How does a small helical protein hold on to a surface that is part oily and part polar? The site on our target, an SMI1-KNR4 cell-wall protein from Burkholderiales, mixes aromatic rings with charged side chains and exposed backbone. Covering a ring is usually favorable, but covering a polar group takes away its water, a cost that a new hydrogen bond has to repay.

Target sequence: MYDDLLPLKTPEKLLGNLKPVDAADLRRKHADLPDDYVSFLSRIGAGTIGRSQYSLYTGLVEPGFVYGDVPPQLAGVLLFGDDFQGFNAGFRTKTWEVVEIDPLDRRVHVAAPSFEAFIRNTIKNLL

Starting minibinder, 77 residues long: MSSKEEIRAFAEKIRRESEKKLEEVKDDPVKVAFVEQHFDGMLQQIEDLGFESLRSAKEYLRDRWIGRVYFEAVFED

Co-folded model of the target and the binder:
Amino acid sequence: MYDDLLPLKTPEKLLGNLKPVDAADLRRKHADLPDDYVSFLSRIGAGTIGRSQYSLYTGLVEPGFVYGDVPPQLAGVLLFGDDFQGFNAGFRTKTWEVVEIDPLDRRVHVAAPSFEAFIRNTIKNLL
Amino acid sequence: MSSKEEIRAFAEKIRRESEKKLEEVKDDPVKVAFVEQHFDGMLQQIEDLGFESLRSAKEYLRDRWIGRVYFEAVFED
Repeated sequence: MYDDLLPLKTPEKLLGNLKPVDAADLRRKHADLPDDYVSFLSRIGAGTIGRSQYSLYTGLVEPGFVYGDVPPQLAGVLLFGDDFQGFNAGFRTKTWEVVEIDPLDRRVHVAAPSFEAFIRNTIKNLL
Repeated sequence: MSSKEEIRAFAEKIRRESEKKLEEVKDDPVKVAFVEQHFDGMLQQIEDLGFESLRSAKEYLRDRWIGRVYFEAVFED
């Protein structure tokens, strides 16, 4: 899975600063993580994509850590990244679909049906 | 103080705030990495965008980082 992205991991390429995360560590915290998310973090890695173009966290972060308060629309959401421009992305843990959070009003919308769909589109748009 | 010196002082404030937040989260490696990535990202934006003044730098960064509790202290005087 993701072998086609490996050419982008050379030091000067878009994914060159990503560092692999241990899959066992990820699943120890969250046993039900989607396989496509765990595969990306373990095979490609986490960290900063490009020159501060996207932040992919080394694991999931609760919204209260980022925002302080957690409004009702963020219940059951765990965050995996952001675009360095205020738009956080995460999982709705009920379905594991990918959501994005508007920085102005913290409105939540479905951004992709899966992490793979989201991250491949994000990478495509940064090339 | 010149605009260059003011922006350098602001970058030093960002570094000091980073150190404070890293101490707060030191026992959680995911949160440590998060804090490092985002303060480094903020410093990278300052380097890359070549702001003319401290006011311009603060306005740009505030628009992108406000509402994130980790970064609010950066914008306090």

The structures here are modeled, so read every effect on binding as a prediction rather than a measurement. Each round edits the parent sequence, meaning the best design so far, and edits carry forward only when they improve on it.

## Round 1: Gln45 and Glu47

A variant with lysine in place of Gln45 and arginine in place of Glu47 is set against the parent sequence, and its predicted binding is about the same. Both edits lie in the binder's second helix. Position 45 gives up a hydrogen bond to the backbone of target Phe84 and only grazes target Arg51 and Ser52, while position 47 loses its faint contact with Arg51. These losses leave the tie unexplained.

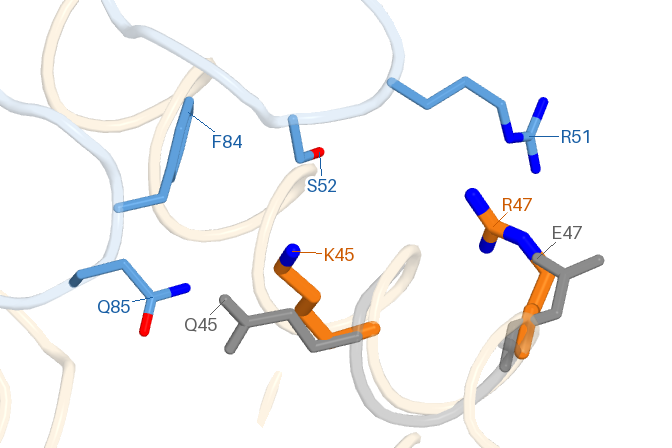
Lysine in place of Gln45 and arginine in place of Glu47 near target Arg51, Ser52 and Phe84, with old side chains gray, new ones orange and target residues blue. Throughout, dashed lines are the polar contacts of just the one model drawn; the discussion ignores those that don't recur across predictions.

## Round 2: Arg68

Tyrosine in place of Arg68 appears to have little effect on modeled binding. In this binder loop, arginine hydrogen-bonds to target Asn88 and the backbone of Gly86. Tyrosine keeps the Asn88 bond and adds packing against target Val66 and Asp82, which may make up for the lost backbone bond.

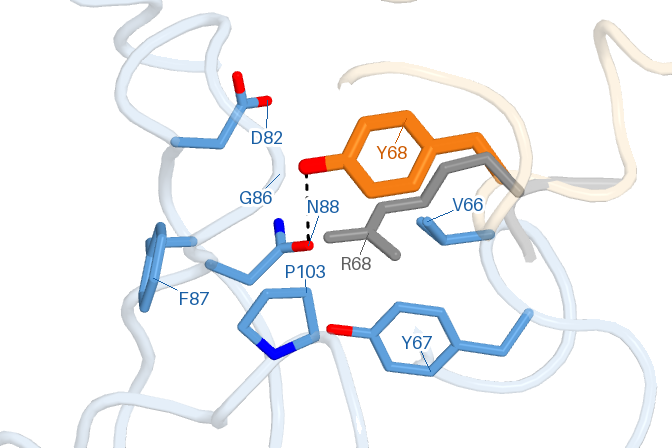
Tyrosine in place of Arg68, with target Val66, Tyr67, Asp82, Gly86 and Asn88.

## Round 3: Val69

Applied to the same loop, arginine in place of Val69 is predicted to be neutral for binding. Valine's packing against target Tyr67 and Gly68 disappears, but the backbone-to-backbone hydrogen bond with target Val66 survives. The main chain may be doing the important work here.

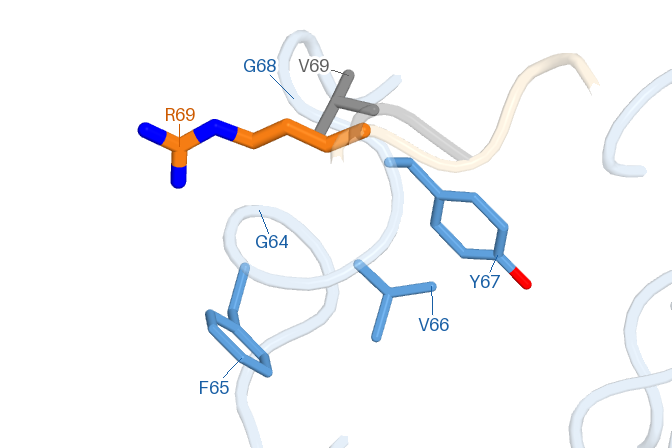
Arginine in place of Val69, beside target Val66, Tyr67 and Gly68.

## Round 4: Gln37

With arginine in place of Gln37, computed binding is far inferior to that of the parent sequence. From the second helix, glutamine hydrogen-bonds to target Ser55 and the backbone of Gly47. Arginine touches more of the target and bonds to its Leu56 backbone, yet loses both original bonds. A long, charged side chain probably fits this polar spot poorly.

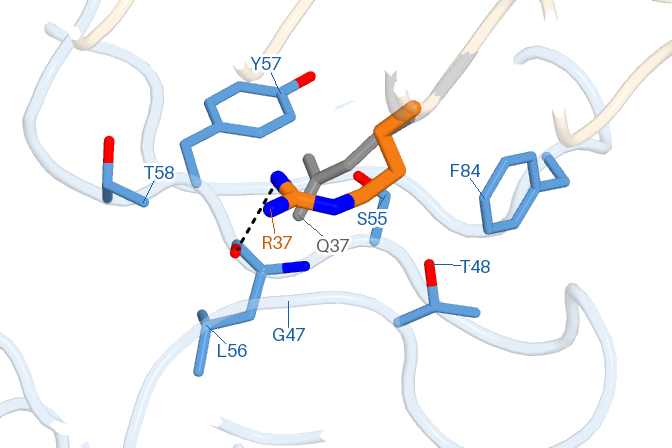
Arginine in place of Gln37, among target Gly47, Thr48, Ser55, Leu56 and Phe84.

## Round 5: Gln45

Glutamate in place of Gln45 appears to impair modeled binding. The hydrogen bond to the backbone of target Phe84 goes, with no lasting contact to replace it, and binder Arg64 loses its bond to target Gln85. The lysine variant also loses the Phe84 bond without an overall penalty, so the negative charge or the knock-on changes may be responsible.

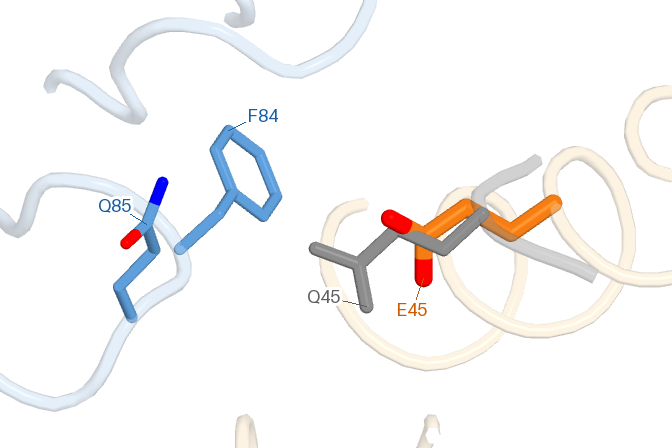
Glutamate in place of Gln45, with target Phe84 and Gln85.

## Round 6: Lys31 and Val69

Together, valine in place of Lys31 and threonine in place of Val69 are predicted to be detrimental to binding. Position 31, early in the second helix, still rests on target Phe65 but loses its salt bridge to Glu62. Threonine only brushes the target, and the backbone bond to target Val66 is gone. Either edit could account for the decline.

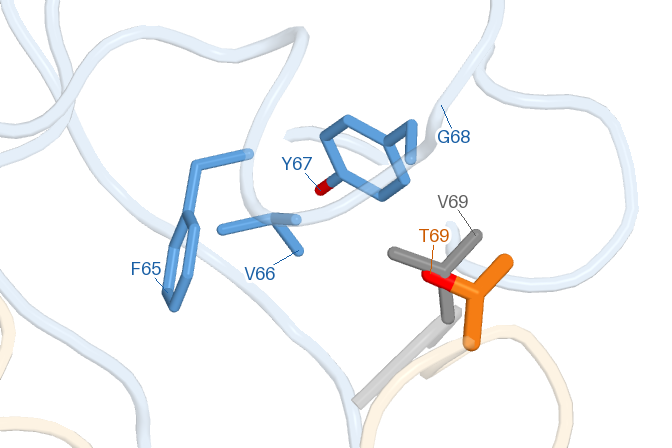
Threonine in place of Val69, near target Phe65, Val66 and Tyr67.

## Round 7: Phe34

The variant with histidine in place of Phe34 is hard to distinguish from the parent sequence in predicted binding. Phenylalanine reaches from the second helix to target Tyr57, Phe65 and Val66. Histidine's smaller ring lets go of Val66 but keeps both aromatic neighbors and hydrogen-bonds to Tyr57, plausibly an even trade.

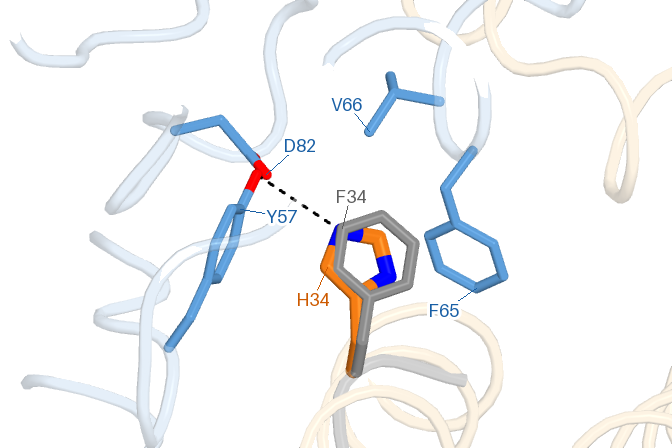
Histidine in place of Phe34, with target Tyr57, Phe65 and Val66.

## Round 8: Gln37

Serine in place of Gln37 appears to weaken binding in the model. It makes only glancing contacts, without glutamine's hydrogen bonds to target Gly47 and Ser55. Serine is polar too, but it is probably too short to span the gap.

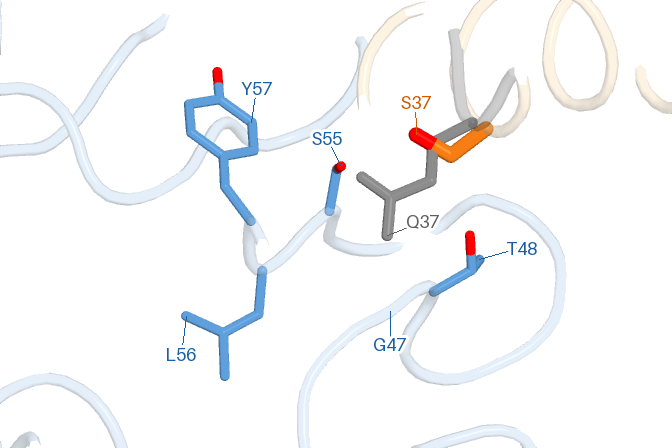
Serine in place of Gln37, with target Gly47, Thr48 and Ser55.

## Round 9: His38 and Gly67

Lysine in place of His38, paired with tryptophan in place of Gly67, is predicted to be neutral for binding. On the second helix, histidine lies against target Tyr57, Asp82 and Phe84 and hydrogen-bonds to Asp82. Lysine instead forms a salt bridge with Asp82 and bonds to target Ser55, while the loop tryptophan reaches target Pro103. Keeping a partner for Asp82 may cushion the change.

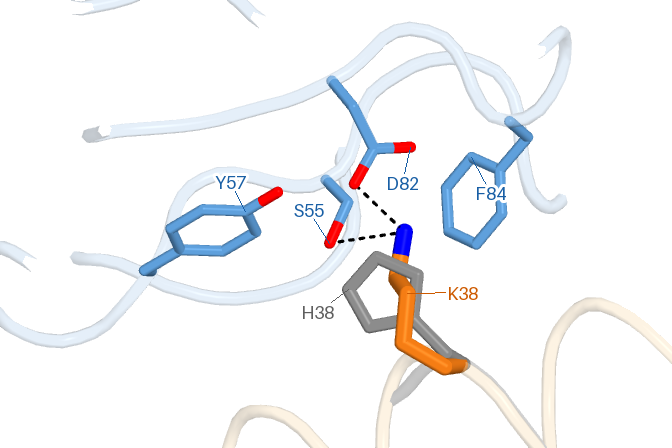
Lysine in place of His38, with target Ser55, Tyr57, Asp82 and Phe84.

## Round 10: Val30

Set against the parent sequence, the variant with leucine in place of Val30 shows much the same computed binding. This residue near the start of the second helix keeps its contacts with target Thr58 and Gly59 and adds Val61. Meanwhile binder His38 stops packing against target Asp82, perhaps offsetting the gain.

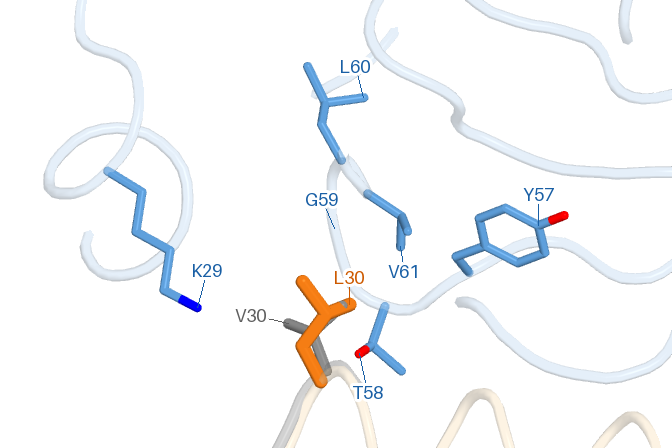
Leucine in place of Val30, beside target Thr58, Gly59 and Val61.

## Round 11: Arg68

Lysine in place of Arg68 appears to leave predicted binding essentially unchanged. It retains the hydrogen bond to the backbone of target Gly86 and drops the one to Asn88, the reverse of tyrosine's trade. Neither bond seems indispensable by itself.

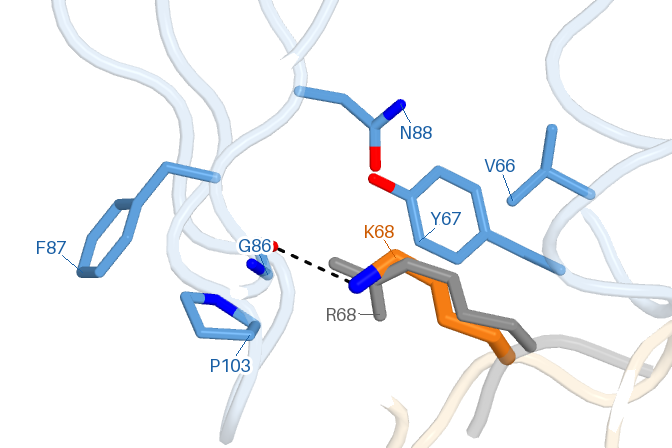
Lysine in place of Arg68, with target Val66, Tyr67, Gly86 and Asn88.

## Round 12: Phe34 and Asp48

Applied together, tyrosine in place of Phe34 and proline in place of Asp48 are predicted to harm binding. Tyrosine keeps the same packing partners as phenylalanine. Proline removes a salt bridge to target Arg51, and binder Gln44 no longer packs against target Arg51 or Ser52. Since proline also tends to disturb helices, it is the likelier cause, though neither edit is tested alone.

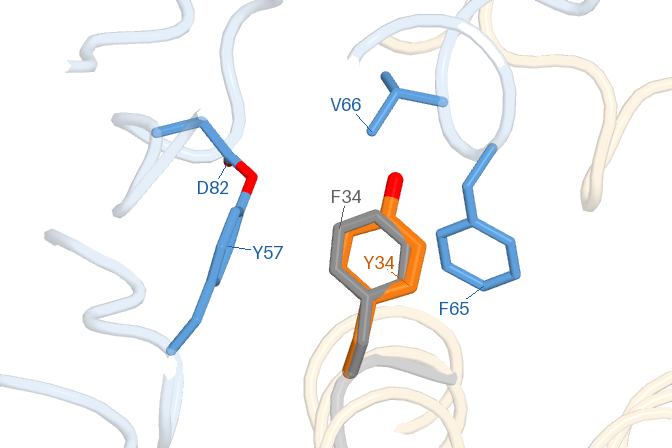
Tyrosine in place of Phe34, with target Tyr57, Phe65 and Val66.

## Round 13: Asp28

The variant with glutamate in place of Asp28 roughly matches the parent sequence in modeled binding. This loop aspartate only skims target Lys29, and glutamate finds no consistent partner, so there seems to be little at stake.

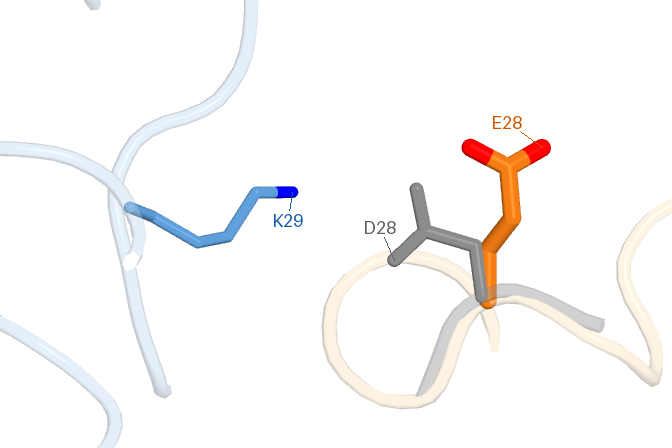
Glutamate in place of Asp28, with target Lys29.

## Round 14: Gln44 and Arg68

Glutamate in place of Gln44 and phenylalanine in place of Arg68 appear to have no clear effect on computed binding. On the second helix, position 44 stays against target Arg51 and swaps packing against Ser52 for hydrogen bonds to it. Phenylalanine loses arginine's hydrogen bonds but covers target Val66, Asp82, Gly86 and Asn88. Gains and losses may balance.

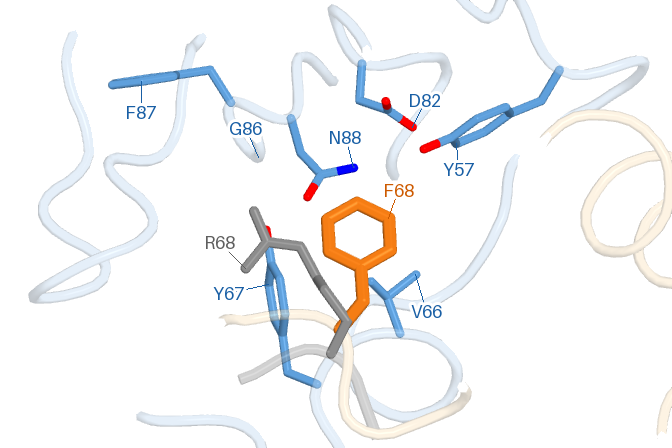
Phenylalanine in place of Arg68, among target Val66, Asp82, Gly86 and Asn88.

## Round 15: Tyr70

Applied to this binder, glutamine in place of Tyr70 is predicted to be beneficial for binding. The loop tyrosine simply leans on target Phe65. Glutamine preserves that contact and adds a hydrogen bond to the same residue's backbone, suggesting that a flexible amide can satisfy a polar group the rigid ring misses. This variant becomes the parent sequence.

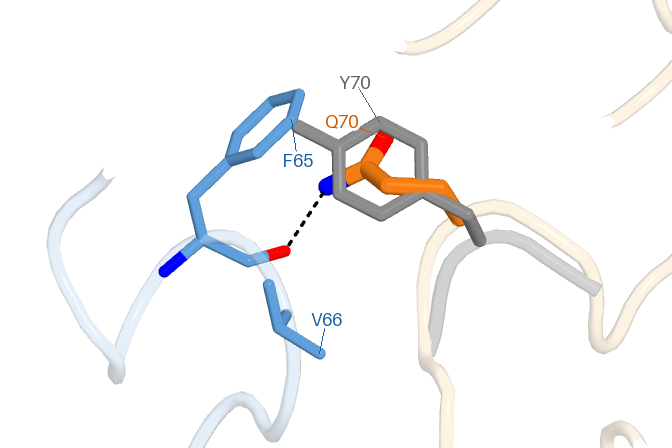
Glutamine in place of Tyr70, beside target Phe65 and Val66.

## Round 16: Phe34 and Gln44

A variant with lysine in place of Phe34 and isoleucine in place of Gln44 is set against the new parent sequence, and its predicted binding is inferior. Lysine still meets target Tyr57 and Phe65 but exchanges Val66 for Val61, and isoleucine loses touch with target Ser52. A charge among aromatic rings may be costly, although the pairing prevents a firm assignment.

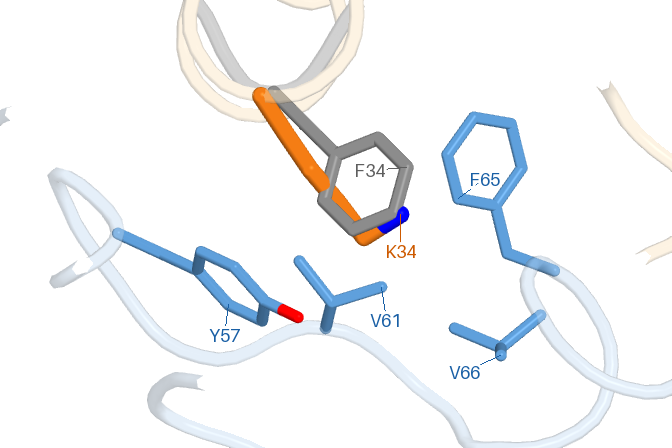
Lysine in place of Phe34, with target Tyr57, Val61, Phe65 and Val66.

## Round 17: Gln37 and Arg64

Leucine in place of Gln37 and phenylalanine in place of Arg64 appear to impair computed binding. Both still pack against the target, but position 37 loses its hydrogen bond to target Ser55, and position 64, in the third helix, loses its bond to target Gln85. Covering polar groups without bonding to them is a plausible cost at either spot.

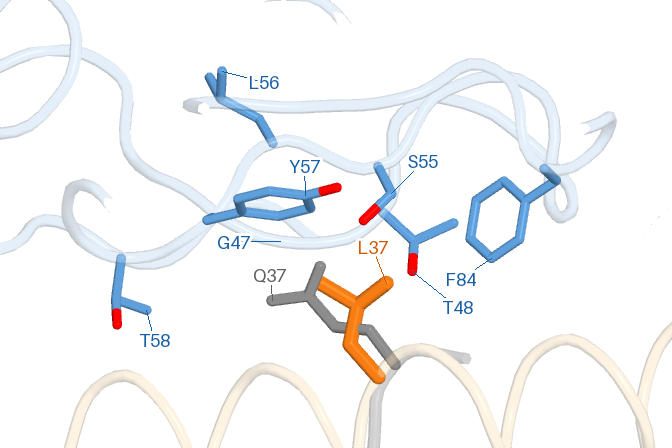
Leucine in place of Gln37, with target Gly47, Ser55 and Phe84.

## Round 18: Lys31 and Gln45

Glutamate in place of Lys31, combined with methionine in place of Gln45, is predicted to benefit binding. Methionine replaces a hydrogen bond to the backbone of target Phe84 with packing against that residue, a natural role for a flexible, nonpolar side chain. Glutamate stays on target Phe65 but gives up the Glu62 salt bridge, and binder His38 loses packing. The methionine contact is a tempting explanation, but neither edit is isolated. Both enter the parent sequence.

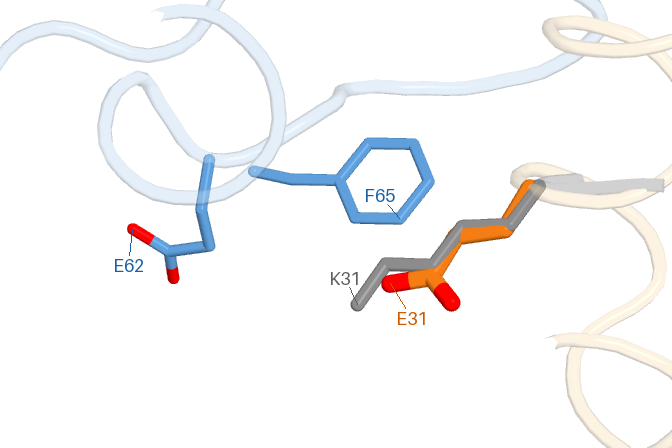
Glutamate in place of Lys31, with target Glu62 and Phe65.

## Round 19: Pro29

With methionine in place of Pro29, predicted binding is about level with that of the parent sequence. At the start of the second helix, either residue only grazes target Thr58, which likely explains the indifference. Proline stays.

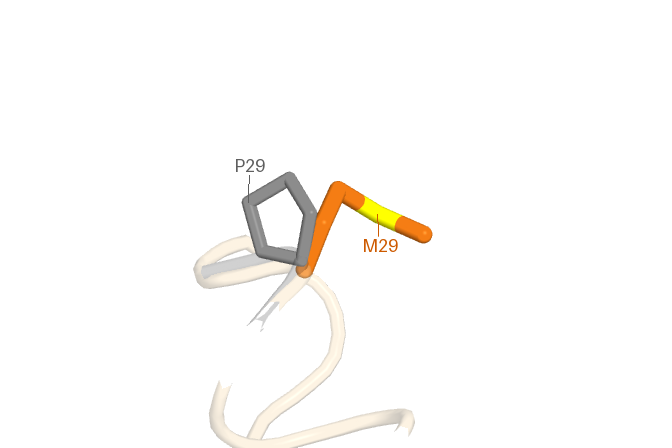
Methionine in place of Pro29, with no target residue close enough to draw.

## What this target wants

The best design overall: MSSKEEIRAFAEKIRRESEKKLEEVKDDPVEVAFVEQHFDGMLQMIEDLGFESLRSAKEYLRDRWIGRVQFEAVFED

It carries glutamate in place of Lys31, methionine in place of Gln45 and glutamine in place of Tyr70. Its predicted binding is far better than that of the starting design, and its interface is modeled with confidence.

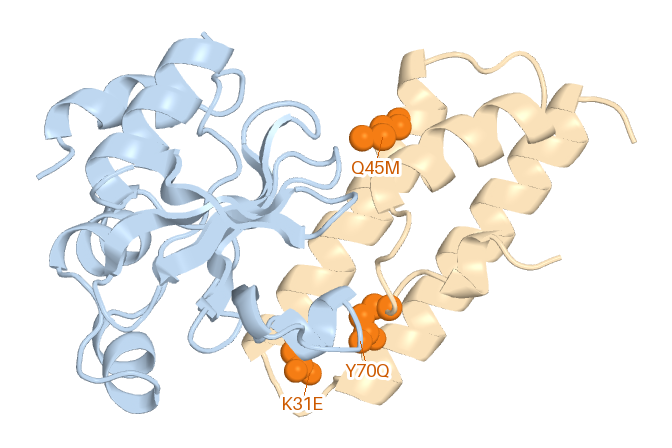
The final complex, with the target pale blue, the binder pale orange and side chains that differ from the start as orange spheres.

The predictions favor a binder whose second helix matches the site's mixed chemistry. At position 37 they prefer glutamine, a neutral amide long enough to bond with target Ser55 and nearby backbone. Position 34 suits a ring, phenylalanine or histidine, against target Tyr57 and Phe65. In the best model, binder Met45 and Trp65 cover target Phe84 and binder Glu31 rests on target Phe65, while binder His38 and Asp48 partner target Asp82 and Arg51, respectively.

In the loop after the third helix, the predictions favor keeping the backbone bond from position 69 to target Val66, with glutamine at 70 to engage the backbone of target Phe65. Binder position 68 accepts either a long positive side chain or an aromatic one.

The models argue most strongly against arginine at binder position 37, and also against serine there and glutamate at 45. Leucine at 37, lysine at 34, proline at 48 and threonine at 69 deserve caution too, although each is seen only alongside another edit.